The target is a two-component system response regulator from Nitrospinota, or possibly one domain of it: MTIIDKVSGTRGKILVIDDEEDVREVLRLHLESAKYTVLEASDGQEALKMMESGSNLLQVGLIICDIRMPKVNGIEAIDFLKQHAPSIPIIVITGYPDSELAVSLLKKGVRDYMVKPVEKEKLLAKVKEILAAPQDFQYA

The starting binder is an 83-residue miniprotein: SKSPNQILKDVWRKYNRKITKVADDVDDGLKSNKDAIKSLKKIKKELLKEMKSLYKAGIDTPLAKFFEKAQLKLIDSVIEYLQ

Backbone model:
């Protein structure tokens, strides 16, 4: 295990952003069952503050952001995160599918868009795929 | 001429490579911890100077600020690990 690997902690931390505690808890339990470390935030500003704490900036490899329609707080969080943490991949999860929103989010550089209920196995497979990728610039 | 984002990508790769090489040289037994820390402190000074120059040239974007913050944290974390 190289010095870089030791300092970066294999980037196995996942940040879950949603203003509803119950939704965050379900996602956390799924992810923790696969032994991921989960950080929780209720909005994008709290998320950024948490990422800058300790070694989280190096060790967060994925952001999962739950979007609610007609509430647009999740969209604002995505814009905020793309402005302040643009190299970290983002998965969007929503209970309100909208094909135009999905296209818009993918154009903003969101890594994937998933509709609730998200099956545990599909979530974990996507997370494993993203976290296994080498760290580099993922956005143009 | 290069776009601001391409300039930032080039700078990112340059410093990531510089930092990683110092750490790899320690892993490979080619550099002592003390010499590695000295090199990383020099790289940190170079990074800060280059980022200041980019900001002055109008490349003062969220991506540039995130890049600087992330690379500084990486440098400081490697230094802390070697001490």
């Amino acid at each position: 295990m190289t010095i870089i690997d030791k300092v970066s902690g294999t980037r196995g931390k996942i940040l879950v952003i949603d203003d509803e505690e119950d939704v965050r808890e379900v996602l956390r339990l799924h992810l923790e069952s696969a032994k991921y470390t989960v950080l929780e935030a209720s909005d994008g500003q709290e998320a950024l503050k948490m990422m800058e704490s300790g070694s989280n900036l190096l060790q967060v490899g994925l952001i999962i952001c739950d979007i609610r329609m007609p509430k647009v707080n999740g969209i604002e969080a995505i814009d905020f995160l793309k402005q302040h943490a643009p190299s970290i991949p983002i998965i969007v999860i929503t209970g309100y599918p909208d094909s135009e929103l999905a296209v818009s989010l993918l154009k903003k550089g969101v890594r994937d868009y998933m509709v609730k209920p998200v099956e545990k196995e599909k979530l974990l497979a996507k997370v494993k795929e993203i976290l296994a990728a080498p760290q580099d610039f993922q956005y143009a | 001429s290069k776009s601001p984002n391409q300039i930032l990508k080039d700078v990112w790769r340059k410093y990531n490579r510089k930092i990683t090489k110092v750490a790899d040289d320690v892993d490979d037994g080619l550099k002592s911890n003390k010499d590695a820390i000295k090199s990383l402190k020099k790289i940190k000074k170079e990074l800060l100077k280059e980022m200041k120059s980019l900001y002055k040239a109008g490349i003062d974007t969220p991506l540039a600020k995130f890049f600087e913050k992330a690379q500084l944290k990486l440098i400081d974390s490697v230094i802390e690990y070697l001490q």

The site has three parts. At the target's N-terminus, I3, I4 and V7 offer a nonpolar surface to binder A23, V26 and D27 on helix 1, and S77 and Y81 on helix 3. In the middle, target L57 and L58 lie against binder F66, K69, K73 and L74, with K69 also forming a salt bridge to target E52. At the far end, the target's loops around P86 and F137 meet binder K9, P62, L63 and F66.

All structures and changes in binding described here are computed predictions, and none has been measured. Each round modifies the best design so far, the parent sequence, and is judged against it.

We begin on helix 1 with W12->D. With it installed, the binder is predicted to be inferior. The tryptophan only grazes target Q135, D136 and F137, yet with aspartate there is no reliable binding arrangement. Giving up a large ring and placing a carboxylate near target D136 could both contribute. We keep W12.

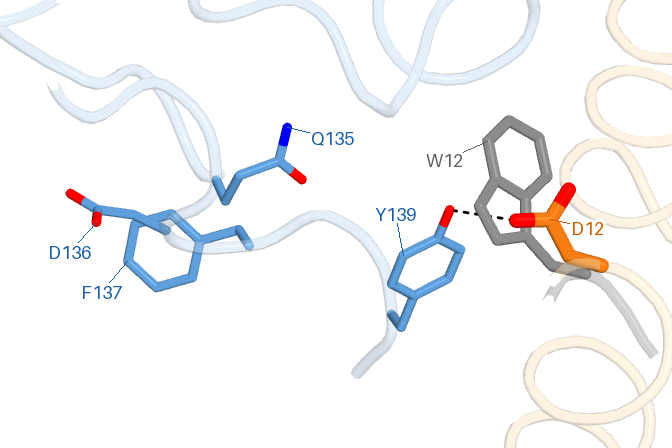
W12->D beside target Q135, D136, F137 and Y139, with the old side chain in gray, the new in orange and the target's residues in blue. These views use one predicted model apiece and draw its polar contacts as dashes; the description keeps to bonds found in a majority of the models.

Next door, R13->W seems not to matter for predicted binding. Arginine brushes target D136, whereas tryptophan rests against target G61 with the binder docked differently. The ring apparently finds an alternative fit of about equal worth, and the parent sequence stands.

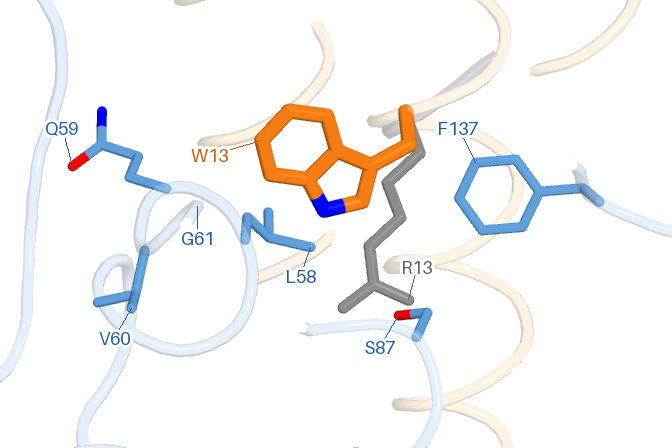
R13->W, with the old binder overlaid on the new pose, near target L58, G61, S87 and F137.

Taken alone, F67->V on helix 3 may well tighten binding, according to the prediction. Phenylalanine has no consistent contact with the target, while the smaller valine sits against target F137. Perhaps the reduced bulk lets that loop settle against the binder. V67 is carried forward, and in this new parent sequence binder W12 lies against target S87 and F137, while binder R13 forms a salt bridge with target D136.

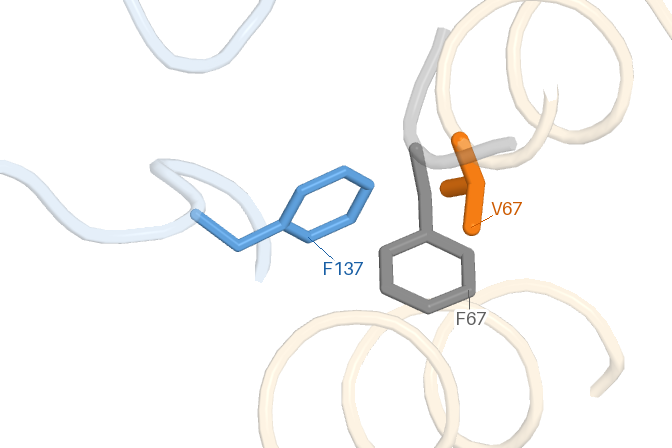
F67->V beside target F137.

With N5->Q and W12->N installed on helix 1, we expect a far inferior binder. Binder N5 only skims target F137 and A140, whereas W12 covers target S87 and F137. The variant cannot be placed with any certainty. I suspect the loss of the ring, though the pair does not separate the two effects. Neither replacement is kept.

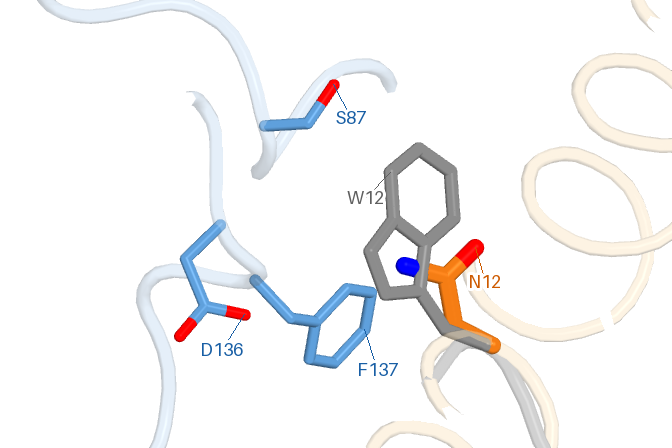
W12->N, overlaid on the earlier pose, with target S87, D136 and F137.

K9->W, also on helix 1, seems to hurt predicted binding badly. Lysine lies against target F137, as its flexible methylene chain is well suited to do, and tryptophan leaves no dependable pose. A rigid indole may be too bulky for that space. K9 stays.

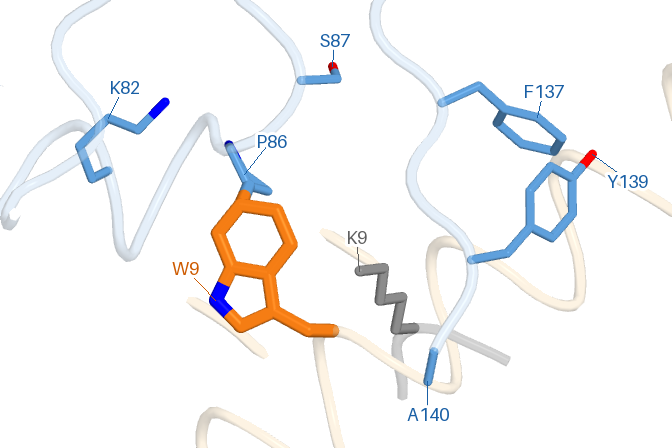
K9->W among target P86, S87, F137 and Y139.

The variant combining D27->Y on helix 1 with L63->F on helix 3 is predicted to bind much less tightly. Binder D27 touches target T2 and I3 and accepts a hydrogen bond from the I3 backbone, while binder L63 meets target F137. No convincing complex forms afterwards. Tyrosine probably cannot reproduce that short-range bond, and phenylalanine may crowd the loop, so either could be responsible. Both are dropped.

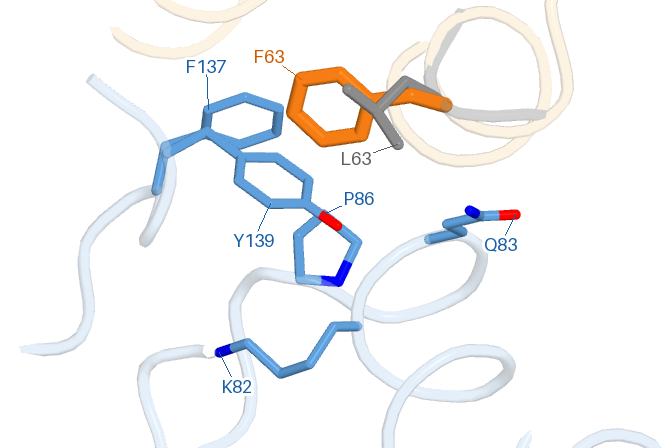
L63->F, overlaid on the earlier pose, near target Q83, P86, F137 and Y139.

With F66->K installed on helix 3, the modelled binder is far inferior. Phenylalanine spans target H84, A85, P86 and S87, but lysine finds no lasting partner. The binder shifts: its L63 and V67 leave target F137, and its R13 trades the salt bridge with target D136 for contact with F137. A long, charged side chain appears ill suited to this patch, and the parent sequence is unchanged.

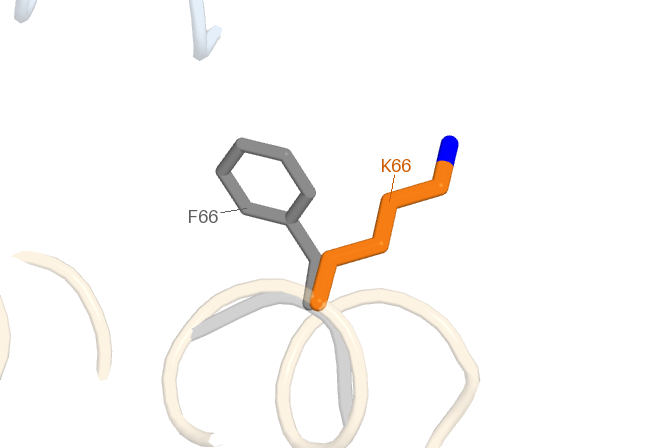
F66->K, with the old binder overlaid on the new pose and no target residue close enough to draw.

Further along helix 3, L74->V seems to do great harm to computed binding. Both side chains touch target L58, so the contacts do not explain the difference. Valine's shorter reach and lower helix propensity are possible causes. We keep L74.

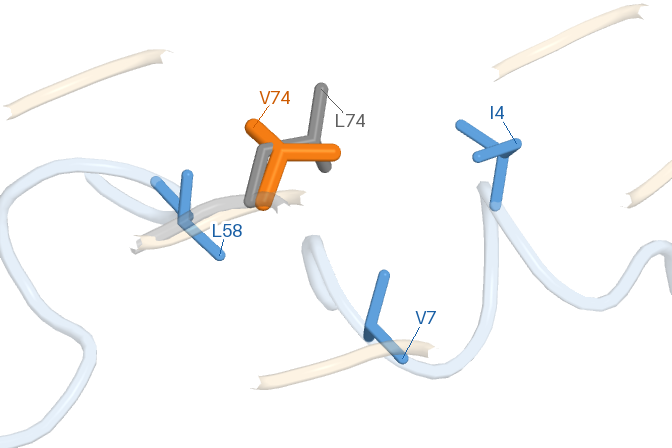
L74->V with target I4, V7 and L58.

Taken together, K9->L on helix 1 and S77->Y on helix 3 are expected to loosen binding greatly. In the parent sequence, K9 meets target F137 and the small S77 fits against target V7; the variant has no well-defined placement. Tyrosine may need more room than is available, or leucine may substitute poorly for lysine's long chain. Neither goes forward.

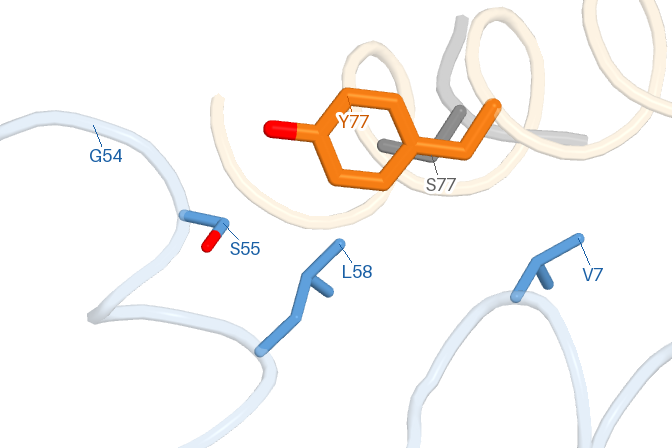
S77->Y near target V7, G54, S55 and L58.

With W12->L in place, the binder should prove far inferior, by prediction. Tryptophan's contacts with target S87 and F137 give way to an uncertain pose. Since leucine is also nonpolar, this single replacement suggests that the size and flat shape of the indole matter beyond its hydrophobicity. W12 remains.

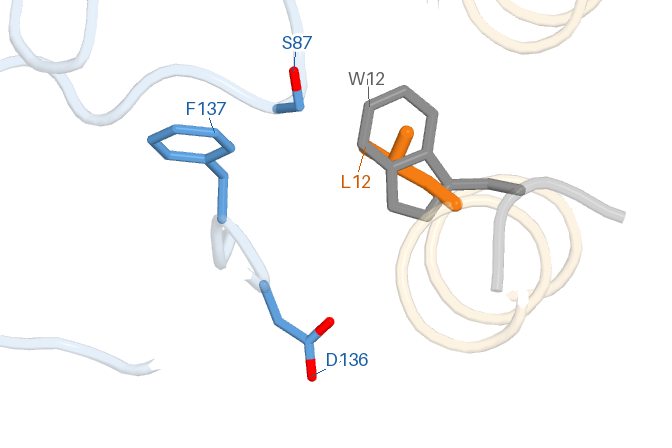
W12->L beside target S87, D136 and F137.

On helix 1, A23->E seems to hurt modelled binding severely. Alanine's methyl group tucks against target I3 and I4, and with glutamate no reliable docking emerges. The likely difficulty is fitting a larger side chain there and stripping water from its charge against nonpolar neighbours. A23 is retained.

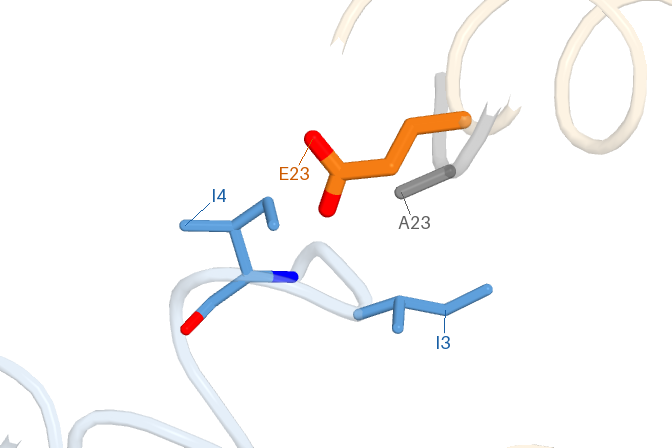
A23->E, overlaid on the earlier pose, with target I3 and I4.

The variant carrying F66->A and Y81->V, both on helix 3, may well bind far less tightly, the prediction says. Binder F66 covers target H84 through S87, while binder Y81 rests on target I3, K6 and V7 and hydrogen-bonds to K6. The variant has no trustworthy pose. Removing rings at both ends of the interface may sacrifice too much packing, but we cannot assign the loss to either alone. The pair is set aside.

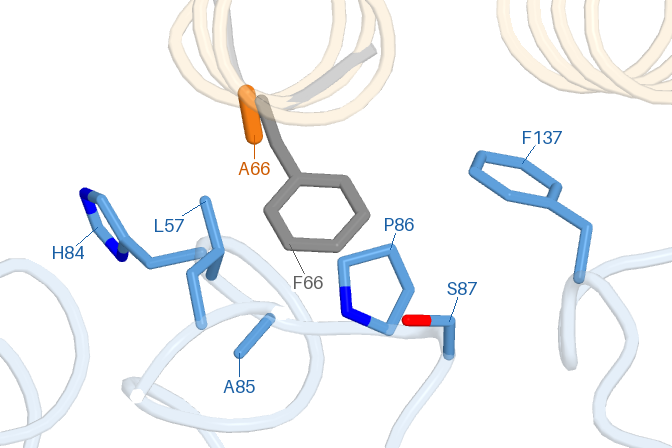
F66->A, overlaid on the earlier pose, near target L57, H84, A85, P86 and S87.

Installing W12->F and F66->S gives what is computed to be a far inferior binder. The pose moves, with F12 meeting target L58 instead of S87 and F137, and S66 holding none of the old contacts along target H84 to S87. Binder K9 and L63 both leave target F137, L63 moving to target L58, and binder R13 exchanges its salt bridge to target D136 for contact with Y139. Together the replacements seem to disturb how the binder sits on the two loops, and neither is kept.

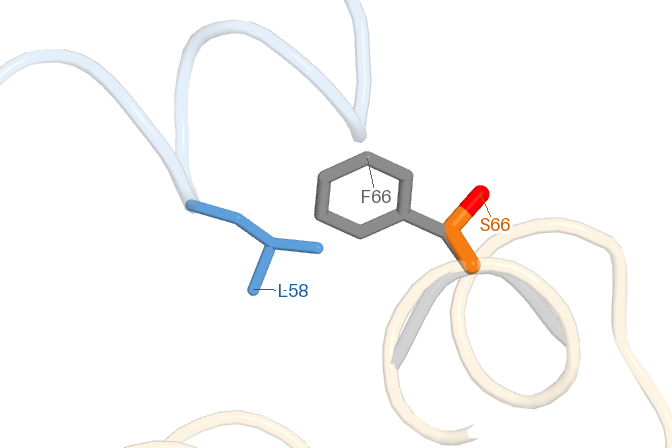
F66->S, with the old binder overlaid on the new pose, beside target L58.

The helix 1 pair W12->I and D27->L appears very damaging to predicted binding. In the parent sequence, W12 engages target S87 and F137, and D27 engages target T2 and I3. The variant's position is unresolved. Isoleucine lacks the broad ring, and a leucine side chain cannot accept the hydrogen bond from the target's I3 backbone, so both are plausible causes. The parent sequence stands.

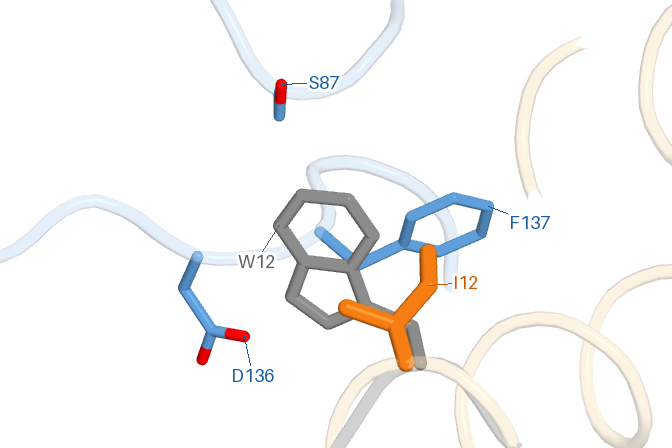
W12->I, overlaid on the earlier pose, with target S87, D136 and F137.

On its own, A70->Y on helix 3 is predicted to make binding much tighter. Alanine scarcely reaches target L57 and L58. Tyrosine lies against both and extends to target Q135, with which it forms a hydrogen bond. It seems to fill unused space, offering a ring to the leucines and a polar tip to the loop beyond. Y70 joins the parent sequence.

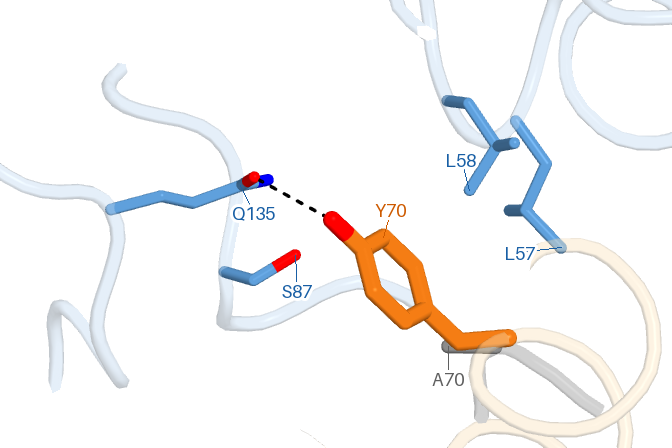
A70->Y among target L57, L58, S87 and Q135.

With F66->A and K73->L installed on helix 3, we expect a superior binder. Here F66 touches target L57 and H84 through S87, and alanine retains only H84 and P86. Binder K73 touches target L58 and hydrogen-bonds to the backbone of target G54; leucine gives up that bond but meets both L57 and L58. A better nonpolar match at 73 could offset the smaller footprint at 66, although neither replacement is tested alone. Evidently the ring at 66 is dispensable in this setting, which, unlike the earlier F66->A variant, includes Y70, L73 and Y81. Both replacements are carried forward.

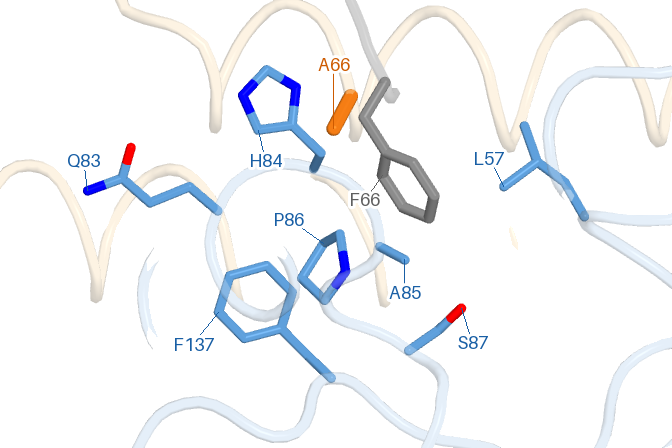
F66->A near target L57, H84, A85, P86 and S87.

W12->N on helix 1 with L74->F on helix 3 seems to hurt computed binding. Of tryptophan's contacts with target S87, D136 and F137, asparagine keeps only F137. Phenylalanine keeps target L58 and adds I4, and binder V67 gains contact with target F137. However, binder A66, S77 and V78 lose their contacts with target P86, V7 and I3, respectively. Reduced coverage of the loops, or a larger ring nudging helix 3 away, could explain this. We keep neither.

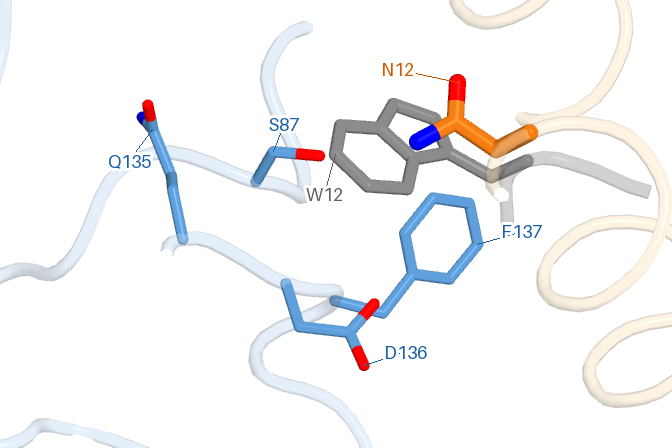
W12->N beside target S87, Q135, D136 and F137.

Taken as a pair, K9->E on helix 1 and Y70->F on helix 3 are predicted to make binding far weaker. Glutamate still touches target F137, as lysine does, but reverses the charge near a loop that carries target D136. Phenylalanine lacks the hydroxyl, loses the hydrogen bond to target Q135, and meets target S55 instead of L58 and Q135. Binder A66 also parts from target P86. The missing hydroxyl is a tempting explanation, but the charge reversal may contribute too. Both are discarded.

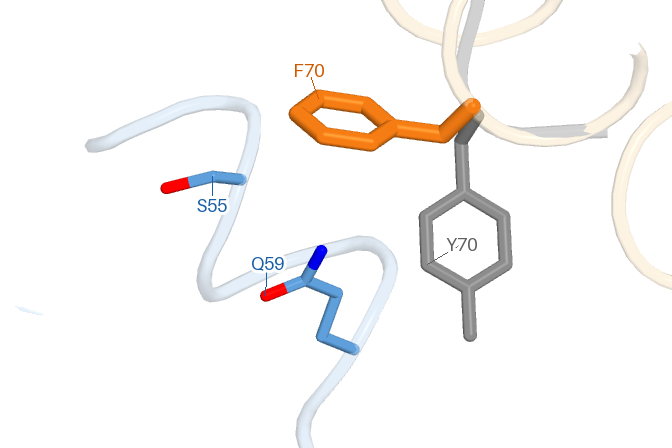
Y70->F, with the old binder overlaid on the new pose, near target S55 and Q59.

The best design overall carries F66->A, F67->V, A70->Y and K73->L, has a confidently modelled interface, and is predicted to bind far better than the start: SKSPNQILKDVWRKYNRKITKVADDVDDGLKSNKDAIKSLKKIKKELLKEMKSLYKAGIDTPLAKAVEKYQLLLIDSVIEYLQ

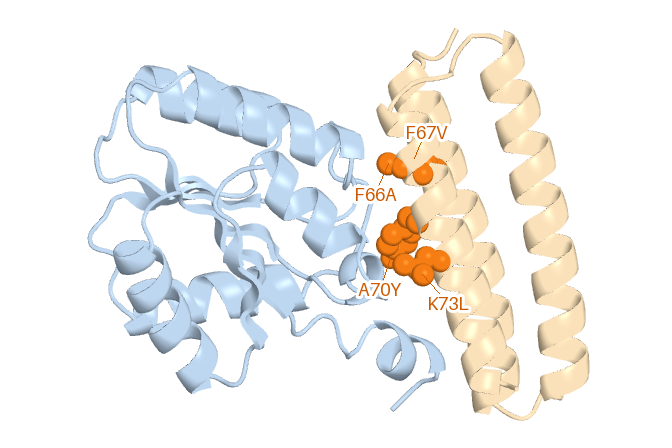
The whole final complex, with the target in pale blue, the binder in pale orange and the side chains that differ from the start as orange spheres.

For this target, the predictions favor a binder whose helix 3 covers target L57 and L58 with well-fitted, largely nonpolar side chains. Tyrosine at binder position 70 has the clearest support, combining packing with a hydrogen bond to target Q135. Leucine is preferred to valine at 74, and leucine at 73 does well together with alanine at 66.

Against the target's loops around P86 and F137, the favored binder has tryptophan at 12 and valine rather than phenylalanine at 67, and it retains K9, L63 and the R13 salt bridge. Against the target's N-terminus, it has a small residue at 23. It also keeps the hydrogen-bonding D27 and Y81 and the compact S77, though the evidence for these, as for L63, comes only from paired replacements. The predictions argue against shrinking binder position 12, putting tryptophan at 9, or introducing a long, charged side chain at 23 or 66.